Q: The target is a peptidase S53 activation domain-containing protein from unclassified Theionarchaea.

Target sequence: MKKFEEISAEVILKSQSGRSLADTDVITAENIDEFMPTAETISEAKRHLQELGFTVVQSGVTLTIMGKLERFKEVFKVEMTLEKDEQTGNVAVHSEGESVIPDSLKNVVENVVFLGPPELF

Starting binder: SKRYRPRIDRRLVRVEDDRLTLDLADVILIDEDGNERRLKDAGGFINYWRVLPDGSVQIRFLFKDEDGRLQAVWAIVRQ

A: Every structure and outcome here is a computed prediction, and none is a laboratory measurement.

Q: What does the binder swap A75E do?

A: It is predicted to destabilize the complex severely. Ala75, in the binder's last strand, rests against target Phe121. The mutant cannot be placed reliably, but a larger, charged side chain probably suits that aromatic neighbor badly.

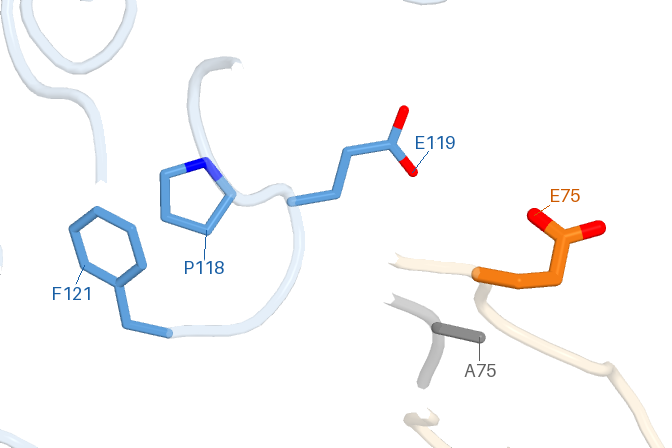
A75E is shown with the old side chain gray, the new one orange, and target Pro118, Glu119 and Phe121 blue. Each close-up shows one of several predicted models, with close polar atoms joined by dashes; the text goes by what most predictions agree on, which may be fewer bonds.

Q: What about R60Y, in the seventh strand?

A: Computed binding is about unchanged. Binder Arg60 forms a salt bridge with target Glu10 and touches Thr64. Tyrosine gives up the bridge but keeps Thr64, hydrogen-bonds to target Ser8 and reaches Leu115, which may compensate. The starting design remains the current lead.

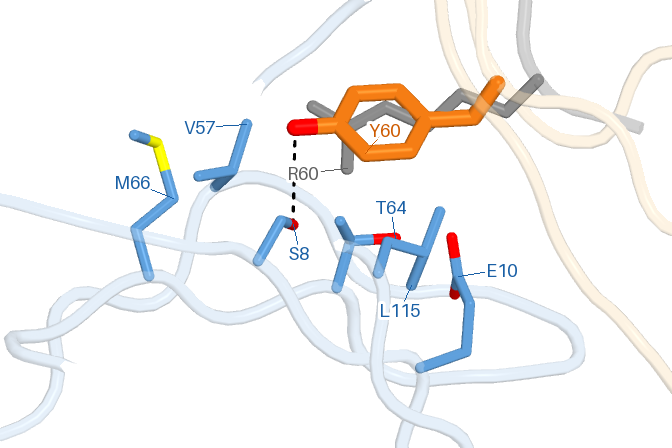
R60Y is shown near target Ser8, Glu10, Thr64 and Leu115.

Q: And R60I?

A: It is predicted to be tolerated, with no real gain, so Arg60 stays. Isoleucine simply leans against target Glu10, suggesting that this version of the binder can spare the salt bridge.

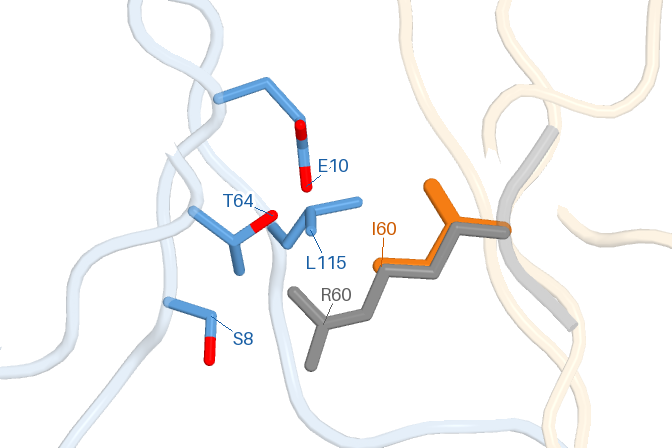
R60I appears with target Ser8, Glu10, Thr64 and Leu115.

Q: How do R10K, Q71R and A72E fare together?

A: Computed binding goes down sharply. In the current lead, Arg10 meets target Phe121, Gln71 grazes target Val113, and Ala72 sits against target Leu115. The mutant has no dependable bound arrangement. Charge beside hydrophobic residues is a plausible cause, but no single swap can be blamed.

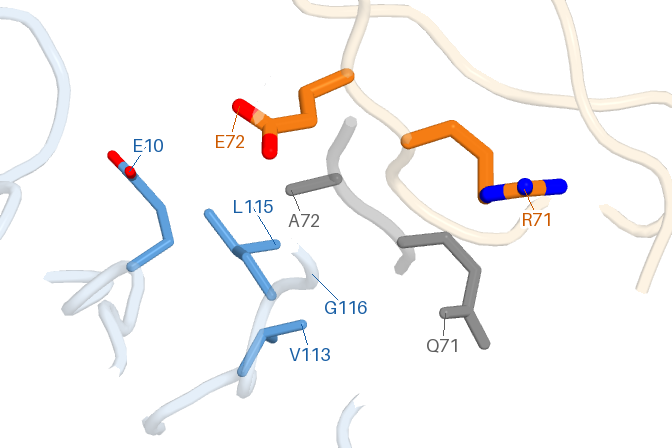
A72E and Q71R are shown near target Val113, Leu115 and Gly116.

Q: What happens with A72Q alone?

A: The mutant is a poorer predicted binder. Its position on the target is uncertain, so its contacts are unknown. The spot beside target Leu115 may prefer a small, nonpolar side chain.

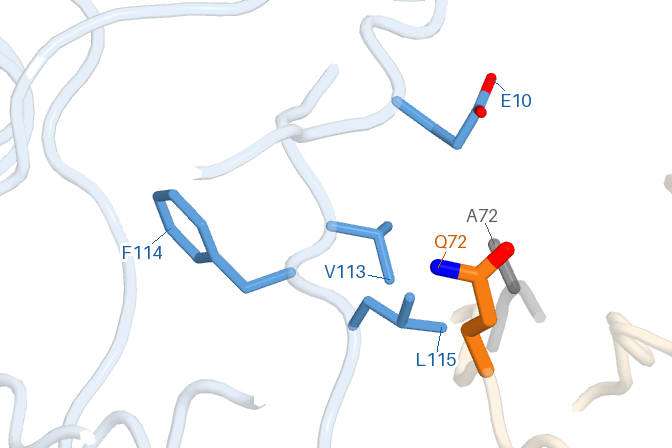
A72Q is drawn with target Val113, Phe114 and Leu115.

Q: What about F45I, in the sixth strand?

A: This swap is predicted to stabilize the complex, and the mutant becomes the current lead. Binder Phe45 contacts target Leu21, Ile27 and Ile32; isoleucine keeps the latter two and trades Leu21 for Thr28. Binder Gly43 also gains a backbone hydrogen bond with target Ile27, so the smaller hydrophobic side chain may let this target loop settle closer.

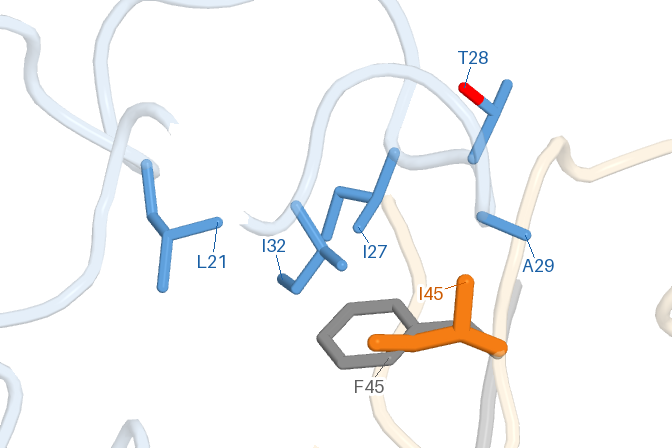
F45I is shown among target Leu21, Ile27, Thr28 and Ile32.

Q: And N47S, along the same strand?

A: Computed binding goes down. Binder Asn47 hydrogen-bonds to target Thr62, whereas serine only brushes target Val61. It is probably too short to make the same bond.

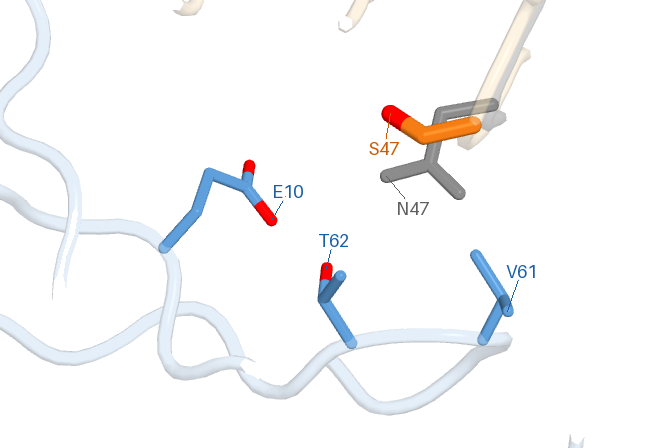
N47S appears beside target Glu10, Val61 and Thr62.

Q: What does W74F do in the last strand?

A: It is predicted to be damaging. Binder Trp74 lies against target Leu115, Pro117 and Pro118 and hydrogen-bonds to the backbone of Gly116. Phenylalanine keeps the backbone pairing with target Glu119 but loses Pro117 and the Gly116 bond. Its ring has no hydrogen-bond donor, which may explain the decline.

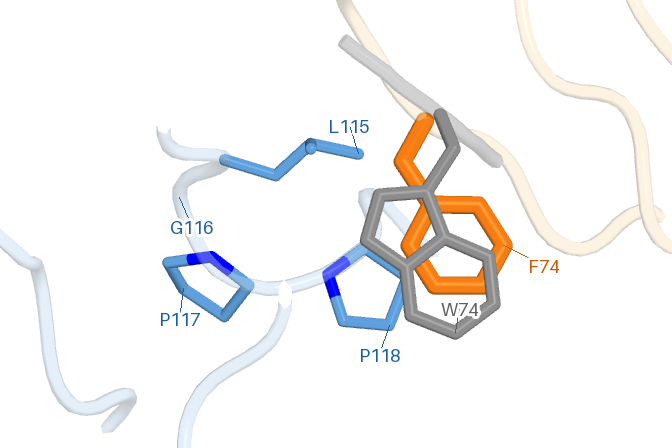
W74F is shown against target Leu115, Gly116, Pro117 and Pro118.

Q: How about R5N, in the first strand?

A: It makes a poorer predicted binder. Both side chains touch target Glu119, so the contacts offer no clear explanation. Losing a positive charge near that glutamate may matter.

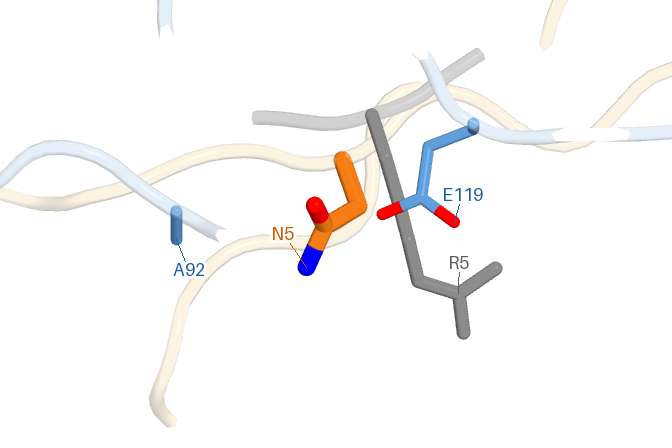
R5N is drawn with target Ala92 and Glu119.

Q: What comes of combining E32L, L62I and V73D?

A: The set is predicted to destabilize the complex. Binder position 32 has no lasting target contact either way, Ile62 meets target Ile27 more fully than leucine does, and position 73 still just grazes target Leu115. Binder Arg5 loses its contact with target Glu119. Aspartate generally suits strands poorly, but its effect is not isolated here.

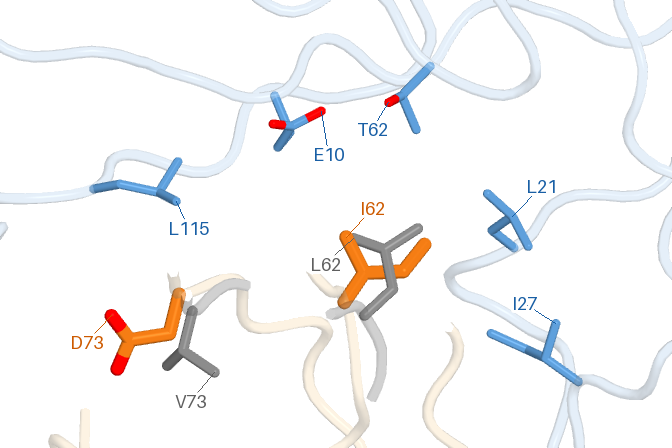
L62I and V73D appear with target Ile27, Thr62 and Leu115.

Q: What about N47Y?

A: Computed binding goes up, and Tyr47 joins Ile45 in the current lead. In place of asparagine's bond to target Thr62, tyrosine hydrogen-bonds to target Glu10 and spreads over Glu10, Val61 and Thr62. Binder Arg60 gains a hydrogen bond to target Thr64, though some contacts of binder Lys64 and Ala72 lapse. Taken with the serine result, this suggests that reach and surface coverage help here.

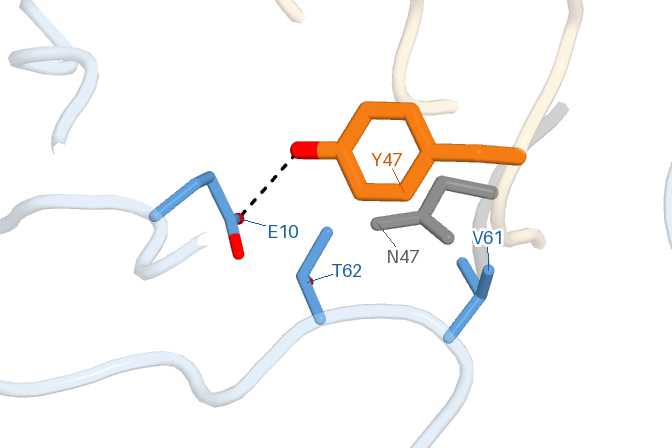
N47Y is shown beside target Glu10, Val61 and Thr62.

Q: How does R60I fare in this background?

A: It is predicted to be highly damaging. Isoleucine still touches target Glu10 but loses the salt bridge and the bond to target Thr64, while binder Tyr47 leaves Glu10 and bonds to target Thr62. The same swap is neutral in the starting design, so Arg60 and Tyr47 may now work together around Glu10.

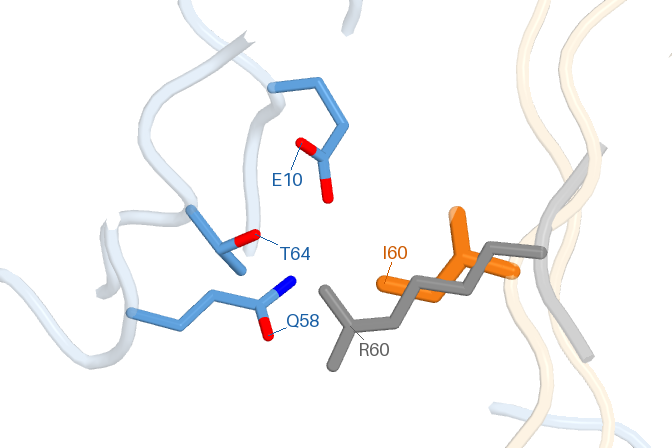
R60I is drawn with target Glu10, Gln58 and Thr64.

Q: And the loop swap G43P?

A: Computed binding holds about level, so the current lead is unchanged. Binder Gly43 only skims target Asp25 and Ile27, while proline rests on target Val26. The ring seems to fit without adding much.

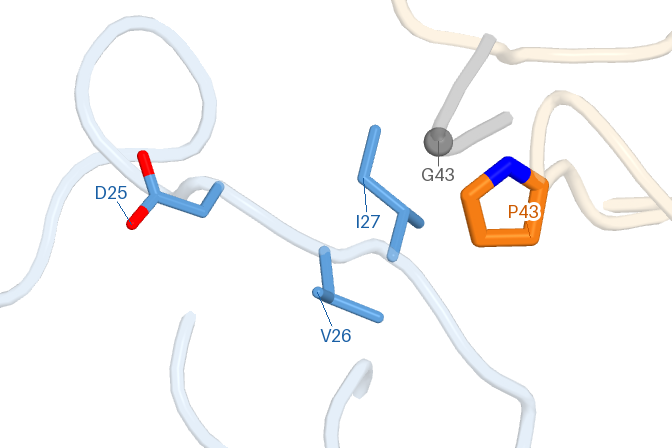
G43P appears beside target Asp25, Val26 and Ile27.

Q: What does R60D do?

A: It is predicted to destabilize the complex greatly. The salt bridge to target Glu10 and the bond to Thr64 disappear, and aspartate puts a negative charge close to that glutamate, where repulsion is likely.

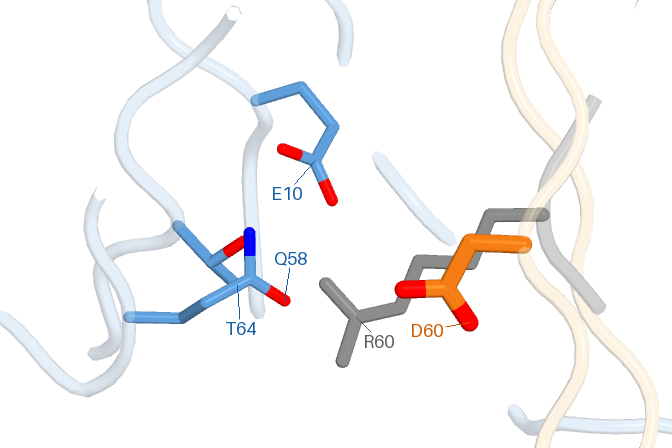
R60D is shown near target Glu10, Gln58 and Thr64.

Q: What about G43P, Y47N and Y48Q together?

A: They are predicted to be tolerated, with no net change, and are not carried forward. Binder Pro43 meets target Val26, and Asn47 loses the ring's coverage but hydrogen-bonds to target Glu10 and Thr62. Binder Gln48 keeps tyrosine's bond to target Gln58 and adds bonds to Thr64 and the Thr62 backbone. These may offset the loss of Tyr47.

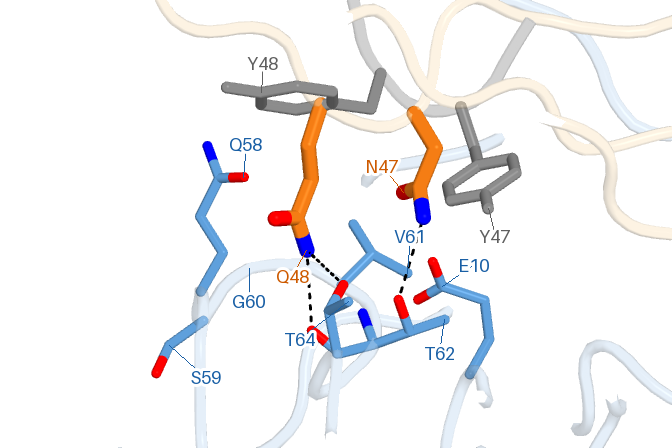
Y48Q and Y47N are drawn with target Glu10, Gln58, Thr62 and Thr64.

Q: And R7I, I45M and W74F?

A: This mutant is a far poorer predicted binder. Binder position 7 stays at the fringe of target Phe121, Met45 loses target Thr28, and Phe74 again gives up target Pro117 and the Gly116 bond. W74F probably contributes, given its effect alone, but the shares of the others are unknown.

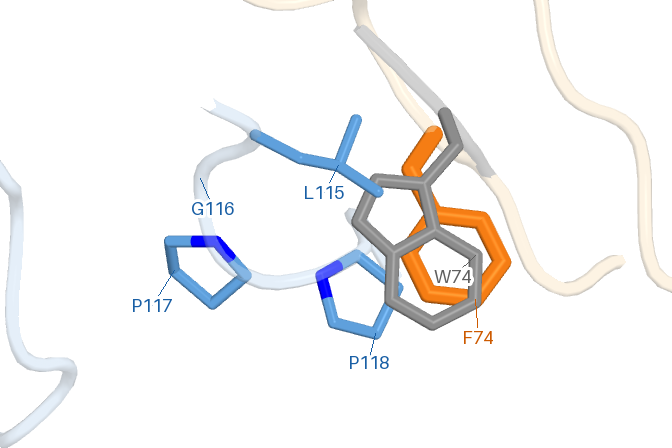
W74F appears with target Leu115, Gly116, Pro117 and Pro118.

Q: What happens with E32D?

A: Computed binding hardly moves, and the current lead stays. Neither acid at this binder loop position makes lasting contact with the target, and the charge is preserved.

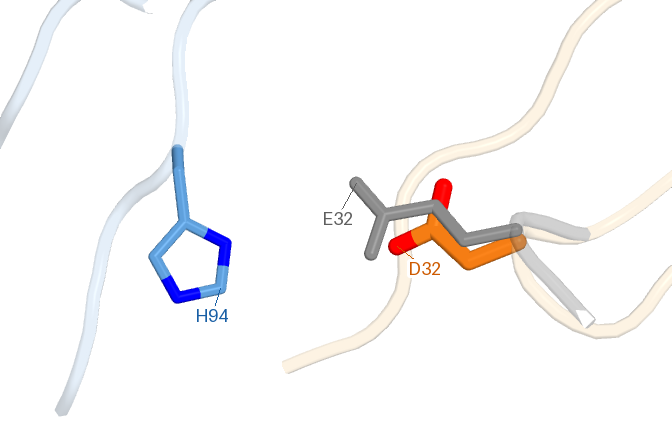
E32D is shown with target His94.

Q: How do G43P, I46V and W74Q fare?

A: The combination is predicted to be advantageous and becomes the current lead. Binder Pro43 contacts target Val26, while position 46 has no persistent target contact before or after. Binder Gln74 keeps tryptophan's contacts, including target Pro117 and the Gly116 bond, presumably because its amide can donate a hydrogen bond as the indole does. Binder Lys64 trades target Ala22 for contact with Thr24 and Ile27, and binder Arg60 reaches target Leu115. No single swap can take the credit, though G43P alone is neutral.

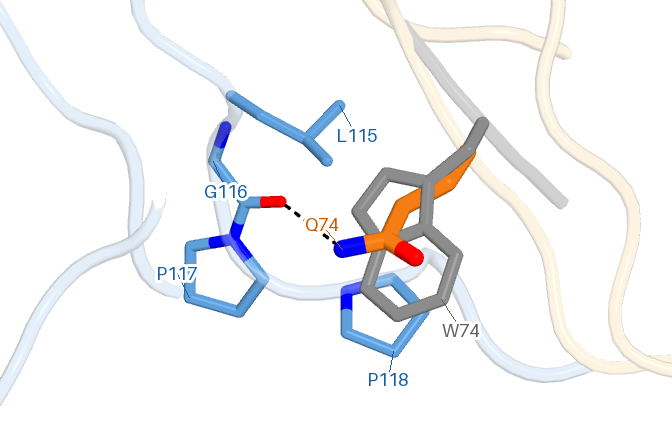
W74Q is drawn against target Leu115, Gly116, Pro117 and Pro118.

Q: Which design is best overall?

A: That mutant, a far better predicted binder than the start, with a confidently modelled interface. It carries G43P, F45I, I46V, N47Y and W74Q.

Final binder: SKRYRPRIDRRLVRVEDDRLTLDLADVILIDEDGNERRLKDAPGIVYYWRVLPDGSVQIRFLFKDEDGRLQAVQAIVRQ

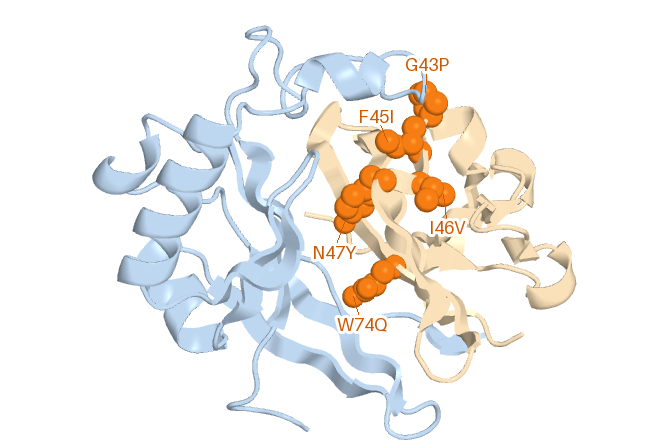
The final complex shows the target in pale blue and the binder in pale orange, with side chains that differ from the start as orange spheres.

Q: What does this target want from a binder?

A: The predictions favor a binder whose backbone pairs with the target's tail, through positions 74, 76 and 78 to target Glu119 and Phe121. Position 74 appears to need a side chain that both covers target Pro117 and donates a hydrogen bond to Gly116, as glutamine and tryptophan do. Alanine is preferred to the larger polar residues tried at binder positions 72 and 75.

Elsewhere, they favor a branched hydrophobic residue at binder position 45 against target Ile27, Thr28 and Ile32, tyrosine at 47 with arginine at 60 around target Glu10, and arginine at 5 near target Glu119. They argue against glutamate at 75, phenylalanine at 74, serine at 47 and, with Tyr47 in place, isoleucine or aspartate at 60.